# Shaping an antibody against a transposon-transfer assisting protein

A tyrosine at the end of a helix, flanked by leucines and methionines, marks this site on a transposon-transfer assisting protein from Oscillospiraceae. Both chains of an antibody Fv meet it, the heavy chain (HC) by hydrogen bonding and the light chain (LC) by packing. All structures and binding effects here are computed, not measured at the bench.

Target sequence: MNFNHEELMLMMLYNTGTRLGLVQELRLMQCYLMPDETALRELSENVIDKLKLLTDEQFAEIEFPMD

Starting antibody: VH: QVQLQQSGPRLVRPSQTLSLTCAISGDSSTSRVILYSWIRQSPSRGLEWLGRTYYLLSWINDYAVSVKSRITVNPDTSRNQFTLQLNSVTPEDTALYYCARAENPRTELGIWGQGTLVTVSS VL: QSALTQPASVSGSPGQSITISCTGTSSEVGYLDDVSWYQQHPDKAPKVLLYEVNKRPSGVSSRFSGSKSGNTASLTISGLQAEDQADYHCSSPANLRRPVFGGGTKLTVL

Computed backbone of the complex, before any changes:
């Protein structure tokens, strides 16, 4: 399971420390998207779909880019 | 090194719009998400986060519930700045307003501007 | 009322260690995971001391350390110095990673 750069950035912004917590935050964020913010809606939906396919252990192994 | 310089009027009348600008200097390009935020501070409420804007495929705004109906935060990439607008102010909006910028989303509120004391009074 | 509870004031003598606590409520704040600490001298903007509980930005002294146990985070200042006299604020992300702040703690160095 690979995440692209934008997906990782979105995940870093909303990560709560758990896979399901991150999914919940992203779903909540989607409720605030304006109708013309379709790119971010699609990006977040792709992240949610990928997160649903992971185990919690696999989620814990994800390495986020740090400077 | 990045620096933030704030500007804007220091006295605003009730029911009018409070507008502040935060100019960014010393910045360089990054592929990371940069958070542009506004925070205010008053004796009665302490520090209060008002909202932020950031670019991730498009500009996204995220505002505190307490001010969501009145606030707008706008980026101005051509002038390397971002602005705060707060509509329909009352004396309870009297506060020291800060802008902040973070290149690491996990830091939340990295560097802060110098602060602008805004008094709302007739 | 602040979403995070801090003592209103603490004091210490030069050379001592002091600890400032920050406790979250269970409803709006949620889990205290990414606590940040800010130092604010009089008439100055807040400055980040710690983020992600215990991480120090470049240029922040190792005398500042952080920890978290349960829903309480702590800032410890060791080797207390006169210039440490300031206000200290904790913050934590809440819903949608929106920051909330404690009420602040005034540190007096005696």
């Amino acid at each position: 399971m690979n995440f692209n750069h934008e997906e990782l950035m979105l995940m870093m912004l909303y990560n709560t420390g758990t896979r399901l917590g991150l999914v919940q935050e992203l779903r909540l964020m989607q409720c605030y998207l304006m109708p013309d913010e379709t790119a971010l809606r699609e990006l977040s939906e792709n992240v949610i779909d990928k997160l649903k396919l992971l185990t919690d252990e696999q989620f814990a192994e994800i390495e986020f880019p740090m400077d | 090194q990045v620096q933030l310089q704030q500007s804007g009027p220091r006295l605003v009348r009730p029911s009018q719009t409070l507008s502040l600008t935060c100019a960014i200097s010393g910045d360089s390009s990054t592929s990371r998400v940069i958070l542009y935020s506004w925070i205010r501070q008053s004796p009665s409420r302490g520090l209060e986060w008002l909202g932020r804007t950031y670019y991730l495929l498009s500009w996204i705004n995220d505002y505190a519930v307490s001010v969501k109906s009145r606030i707008t935060v706008n980026p101005d990439t051509s002038r390397n700045q971002f602005t705060l607008q707060l509509n329909s102010v009352t004396p309870e909006d009297t506060a020291l307003y800060y802008c902040a910028r973070a290149e690491n989303p996990r830091t939340e509120l990295g560097i802060w501007g110098q602060g602008t004391l805004v008094t709302v009074s007739s | 009322q602040s979403a995070l509870t801090q003592p209103a004031s603490v004091s210490g003598s030069p050379g001592q260690s002091i600890t400032i606590s920050c406790t979250g409520t269970s409803s709006e704040v949620g889990y205290l995971d990414d606590v940040s600490w800010y130092q604010q001298h009089p008439d100055k903007a807040p400055k980040v001391l710690l983020y992600e509980v215990n991480k120090r930005p470049s240029g922040v002294s190792s005398r500042f350390s952080g920890s978290k146990s349960g829903n309480t985070a702590s800032l410890t200042i060791s080797g207390l110095q006169a210039e440490d006299q300031a206000d200290y604020h904790c913050s934590s992300p809440a819903n949608l990673r929106r920051p909330v702040f404690g009420g602040g703690t005034k540190l007096t160095v005696l």

Numbering runs sequentially along each chain. Each variant is compared with the baseline, the best design so far.

## HC arginine 32 to tryptophan, leucine 56 to aspartate and leucine 57 to glutamine

These substitutions are predicted to weaken binding greatly. In the baseline, HC Arg32 forms a salt bridge with target Asp67, and both leucines lie against target Glu6 and Leu43. The variant has no reliable pose, but polar replacements plausibly suit this largely greasy patch poorly.

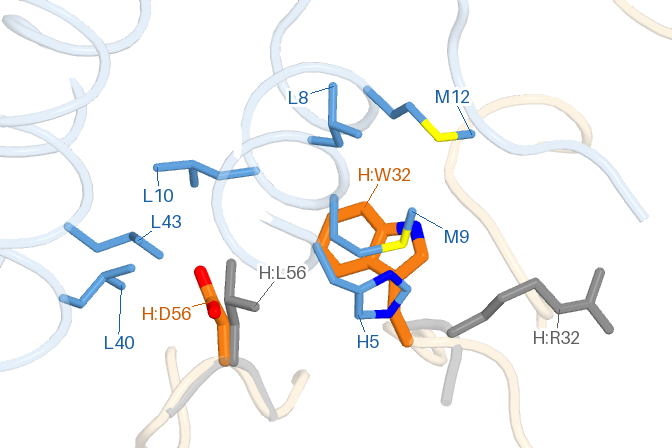
HC leucine 56 to aspartate and arginine 32 to tryptophan are overlaid on the baseline pose, with old side chains gray, new ones orange and target residues, including Met9 and Leu43, blue. Throughout, dashed lines are the polar contacts of just the one model drawn; some don't hold up in repeat predictions, and the text doesn't count them.

## HC leucine 56 to tyrosine and isoleucine 60 to valine; LC leucine 96 to lysine

Computed binding goes down sharply with this combination. HC Leu56 starts against target Glu6, Leu10 and Leu43, HC Ile60 against Leu40, and LC Leu96 against Leu28, Met29 and Tyr32. The new contacts are uncertain, though added bulk and charge could disturb this packing.

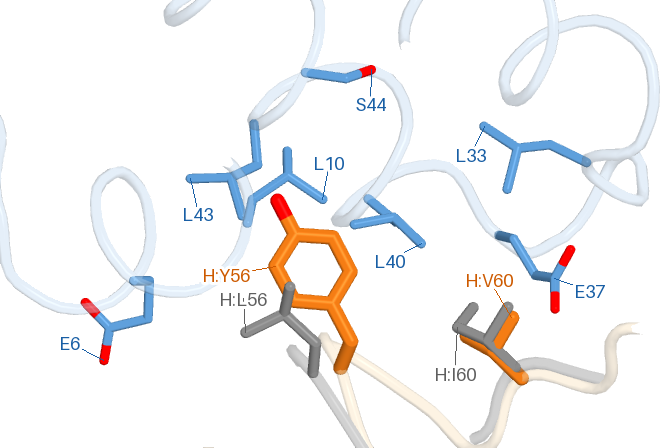
HC leucine 56 to tyrosine and isoleucine 60 to valine are laid onto the baseline pose near target Leu10, Leu40 and Leu43.

## HC valine 33 to glycine

Glycine here is expected to hurt binding. HC Val33, in CDR-H1, rests on target Met9. No dependable pose emerges, but removing the side chain probably sacrifices that contact and loosens the loop.

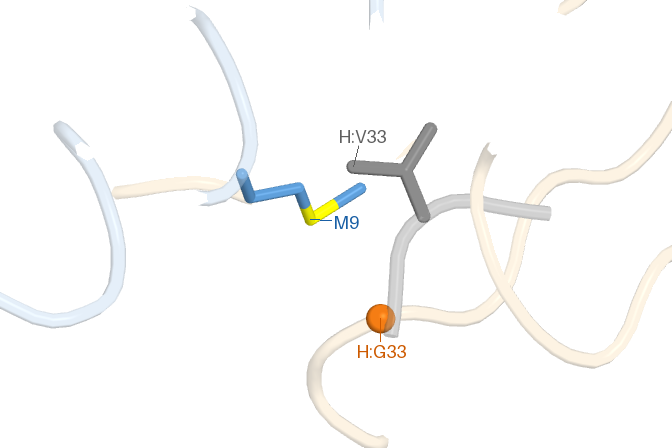
HC valine 33 to glycine is shown beside target Met9.

## HC arginine 32 to lysine, leucine 35 to methionine and leucine 57 to tryptophan

The modelled interaction gets weaker with this trio. The original residues meet target Asp67, Leu13 and the patch around Ala39, respectively. Tryptophan may be too large, but the variant cannot be placed confidently, and any of the substitutions could be responsible.

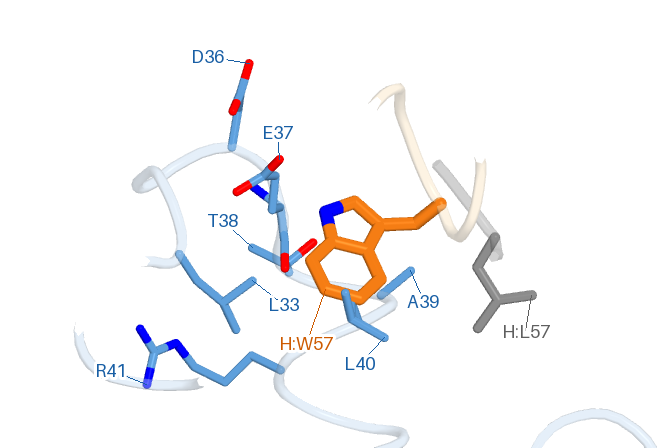
HC leucine 57 to tryptophan is overlaid on the baseline pose near target Ala39 and Leu40.

## LC arginine 97 to histidine

Histidine brings a predicted loss. LC Arg97, in CDR-L3, lies along target Tyr14 and hydrogen-bonds to the Asn15 backbone. A shorter side chain may not reach as far, although its placement is unresolved.

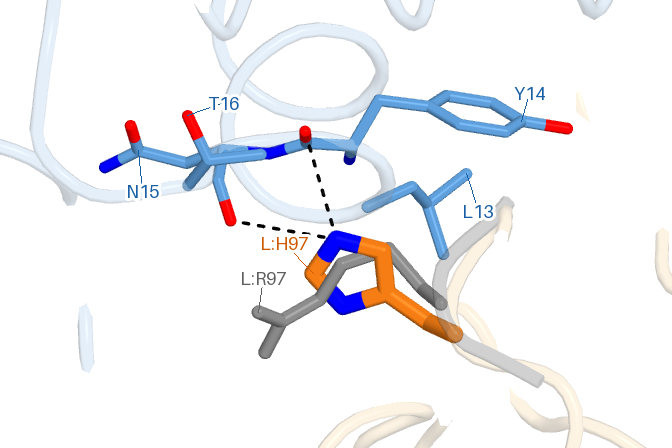
LC arginine 97 to histidine appears with target Tyr14 and Asn15.

## LC glutamate 52 to tyrosine

With tyrosine here, computed binding goes down. LC Glu52, in CDR-L2, has no consistent target contact, and the variant's pose is uncertain, so contacts do not explain the result.

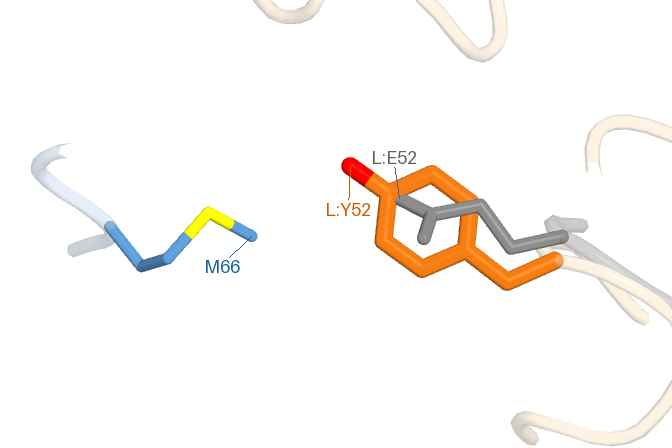
LC glutamate 52 to tyrosine is laid onto the baseline pose near target Met66.

## HC leucine 56 to tyrosine and arginine 106 to valine; LC leucine 96 to lysine

This set produces a large predicted loss. It replaces both packed leucines again, along with HC Arg106, which hydrogen-bonds to the target's Asn15 backbone. There is no trustworthy pose, but the recurring leucine substitutions are reasonable suspects.

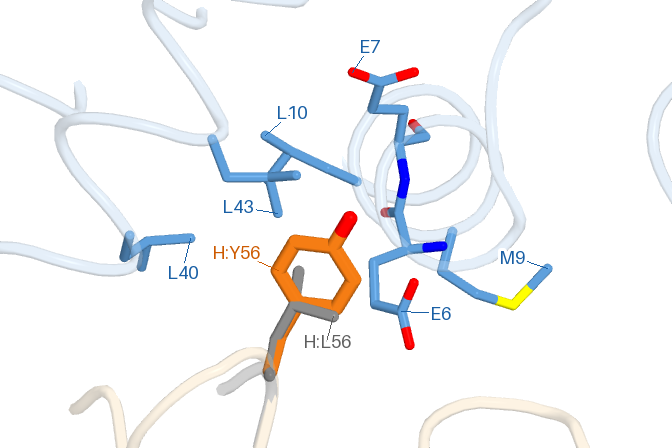
HC leucine 56 to tyrosine is superimposed on the baseline pose by target Glu6, Leu10 and Leu43.

## HC arginine 32 to tyrosine

Tyrosine is predicted to strengthen binding greatly. The salt bridge to target Asp67 disappears, and the ring lies against both Met66 and Asp67. HC Val33 gains contact with target Leu13 as HC Pro105 loses it, and LC Leu96 reaches target Tyr14. The target's tail seems to favor this broad aromatic surface over a flexible charged partner. HC Tyr32 joins the baseline.

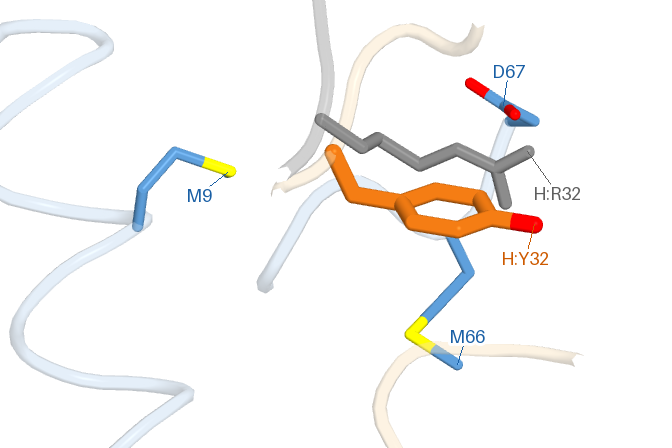
HC arginine 32 to tyrosine is shown with target Met9, Met66 and Asp67.

## HC alanine 102 to threonine

With threonine, the modelled interaction gets stronger. Neither residue at this CDR-H3 position steadily touches the target, but HC Leu56 adds contacts with target Met9 and Leu40. The effect may be indirect, through a shift in how the loops sit. HC Thr102 is carried forward.

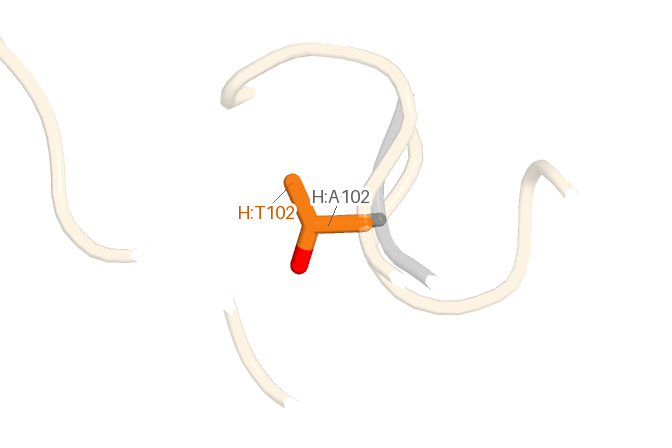
HC alanine 102 to threonine is shown with no target residue close enough to draw.

## HC tyrosine 36 to tryptophan and asparagine 61 to histidine; LC asparagine 95 to arginine

Together these give a predicted gain. Unlike the asparagine, HC His61 hydrogen-bonds with target Glu37, and framework HC Tyr63 now meets target Met34. HC position 36 still lacks a steady contact, while LC position 95 stays against target Leu28. The new hydrogen bonds may help, but this variant cannot apportion credit. All three substitutions enter the baseline.

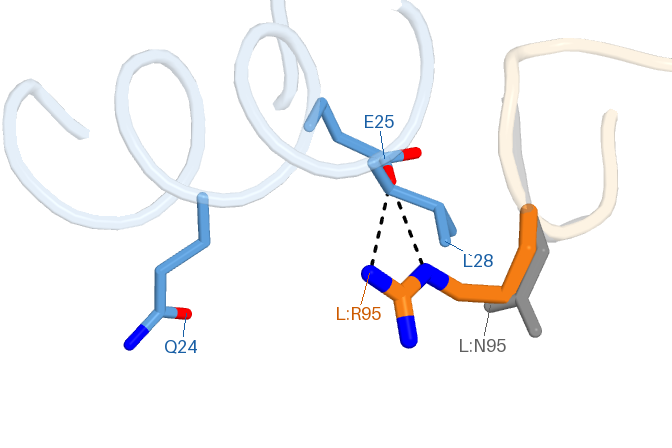
LC asparagine 95 to arginine appears beside target Gln24, Glu25 and Leu28.

## LC arginine 95 to asparagine

Restoring asparagine is expected to hurt binding. Both residues touch target Leu28, and HC Tyr32 even regains contact with target Met66, so packing offers little explanation. The reversal suggests that LC Arg95 contributes in its own right, perhaps through attraction to nearby target Glu25, and arginine stays.

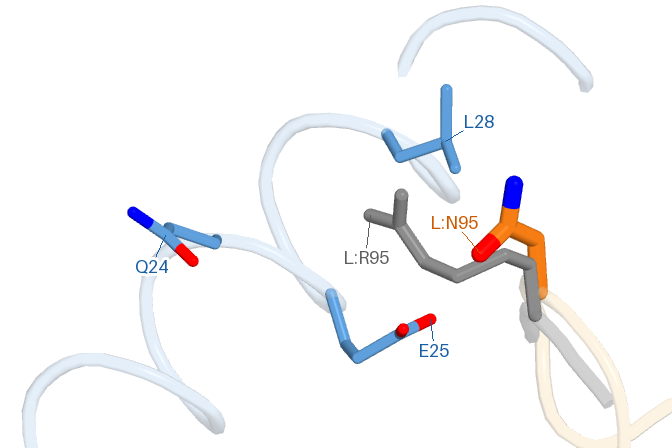
LC arginine 95 to asparagine is drawn with target Gln24, Glu25 and Leu28.

## HC isoleucine 60 to valine

Valine leaves computed binding about the same. It keeps the contact with target Leu40 and loses the one with Glu37, which therefore seems dispensable. The baseline retains isoleucine.

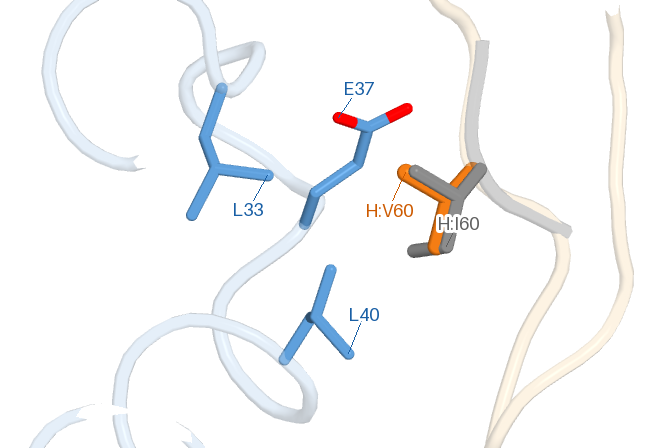
HC isoleucine 60 to valine is shown near target Leu33, Glu37 and Leu40.

## HC tyrosine 54 to isoleucine

Isoleucine makes the modelled interaction much weaker. HC Tyr54, in CDR-H2, presses against target Leu13 and hydrogen-bonds to Tyr14, whereas isoleucine only grazes them. Despite some new contacts elsewhere, HC Ser31, Val33 and Leu56 lose their respective contacts with target His5, Leu13 and Glu6. Hydrophobicity alone apparently cannot replace the ring's reach and its hydroxyl.

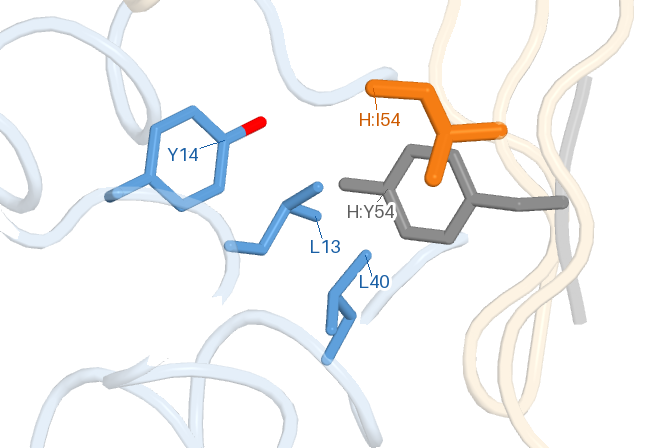
HC tyrosine 54 to isoleucine appears with target Leu13, Tyr14 and Leu40.

## HC threonine 30 to lysine and leucine 56 to tryptophan; LC leucine 96 to asparagine

A large predicted loss follows these substitutions. HC Thr30 only brushes target Asp67, but HC Leu56 now nestles among target Glu6, Met9, Leu10, Leu40 and Leu43. With the new pose unresolved, likely causes are crowding there and loss of LC Leu96's packing around target Met29.

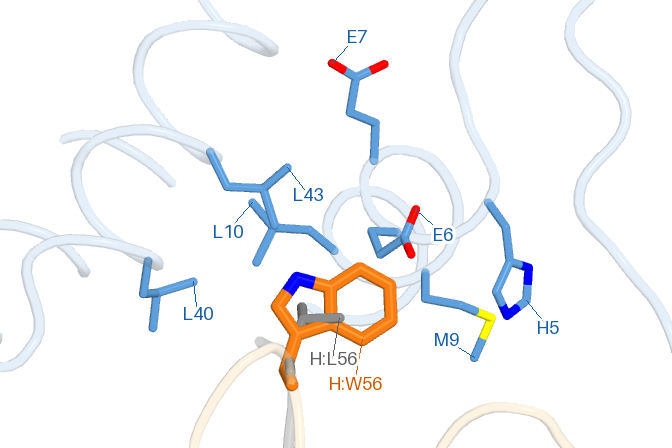
HC leucine 56 to tryptophan is drawn among target Met9, Leu10, Leu40 and Leu43.

## HC threonine 30 to valine

Predicted binding is essentially unchanged by valine. The glancing contact with target Asp67 fades, suggesting that this edge position contributes little. Threonine remains.

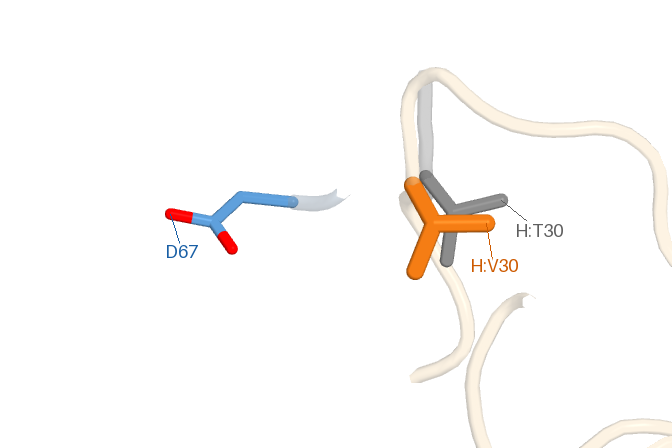
HC threonine 30 to valine is shown beside target Asp67.

## HC arginine 106 to tyrosine; LC tyrosine 31 to asparagine and arginine 97 to glutamine

Computed binding holds roughly level with this set. HC Tyr106 settles against target Met66, which arginine only skimmed. LC Asn31 gives up the tyrosine's contact with target Thr16, while LC Gln97 keeps target Tyr14 but loses the Asn15 backbone hydrogen bond. Gains and losses may cancel, and none of the substitutions is kept.

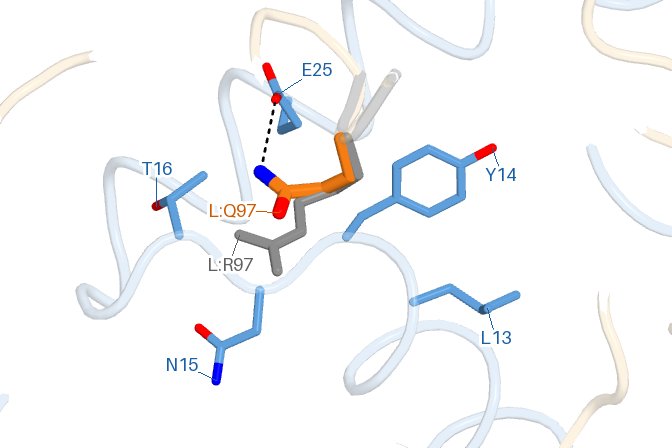
LC arginine 97 to glutamine appears near target Tyr14, Asn15 and Thr16.

## HC leucine 57 to serine, histidine 61 to asparagine and arginine 106 to tyrosine

This combination is predicted to weaken binding severely. HC Ser57 trades packing against target Glu6, Ala39 and Leu43 for hydrogen bonds to Glu6, and HC Asn61 loses those to target Glu37. HC Leu56, Ile60 and Tyr63 also part from target Leu40, Glu37 and Met34, respectively. HC Tyr106 again meets target Met66, so the CDR-H2 substitutions are the likelier cause.

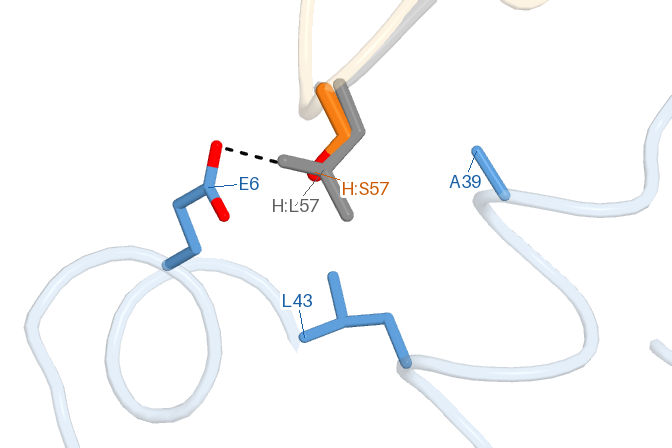
HC leucine 57 to serine is shown with target Glu6, Ala39 and Leu43.

## The resulting antibody

The best design carries HC Tyr32, Trp36, His61 and Thr102 with LC Arg95, and its predicted binding is far stronger than the starting antibody's.

Final sequence: VH: QVQLQQSGPRLVRPSQTLSLTCAISGDSSTSYVILWSWIRQSPSRGLEWLGRTYYLLSWIHDYAVSVKSRITVNPDTSRNQFTLQLNSVTPEDTALYYCARTENPRTELGIWGQGTLVTVSS VL: QSALTQPASVSGSPGQSITISCTGTSSEVGYLDDVSWYQQHPDKAPKVLLYEVNKRPSGVSSRFSGSKSGNTASLTISGLQAEDQADYHCSSPARLRRPVFGGGTKLTVL

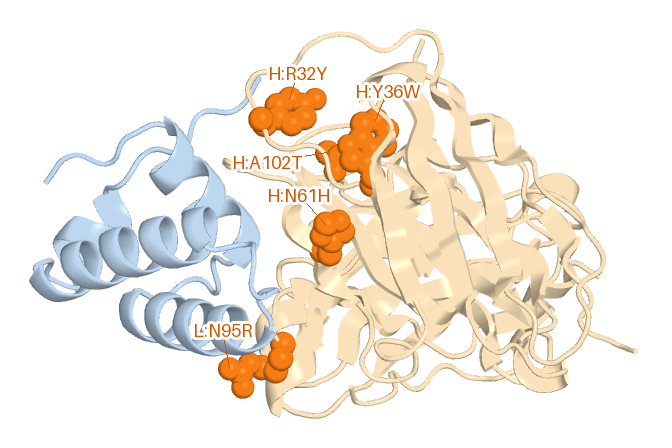
The whole complex shows the target in pale blue, the antibody in pale orange and the substituted side chains as orange spheres.

## What this target wants

The predictions favor leucines on the target's hydrophobic helices: HC Leu56 and Leu57 around target Leu43, and LC Leu96 against target Leu28, Met29 and Tyr32. Between these patches, they favor HC Tyr54's ring and hydroxyl at target Leu13 and Tyr14, with HC Val33 covering target Met9.

Around that core, they prefer HC Tyr32 at the target's tail, a hydrogen-bonding HC His61 by target Glu37, and arginine at LC 95. HC Thr102 appears to help indirectly, while the separate contributions of HC His61 and Trp36 remain untested. HC positions 30 and 60 tolerate valine.

The predictions argue against glycine at HC 33, isoleucine at HC 54, tyrosine at LC 52 and histidine at LC 97. They also disfavor polar, charged or bulky aromatic replacements for the core leucines, although that evidence comes entirely from combined substitutions.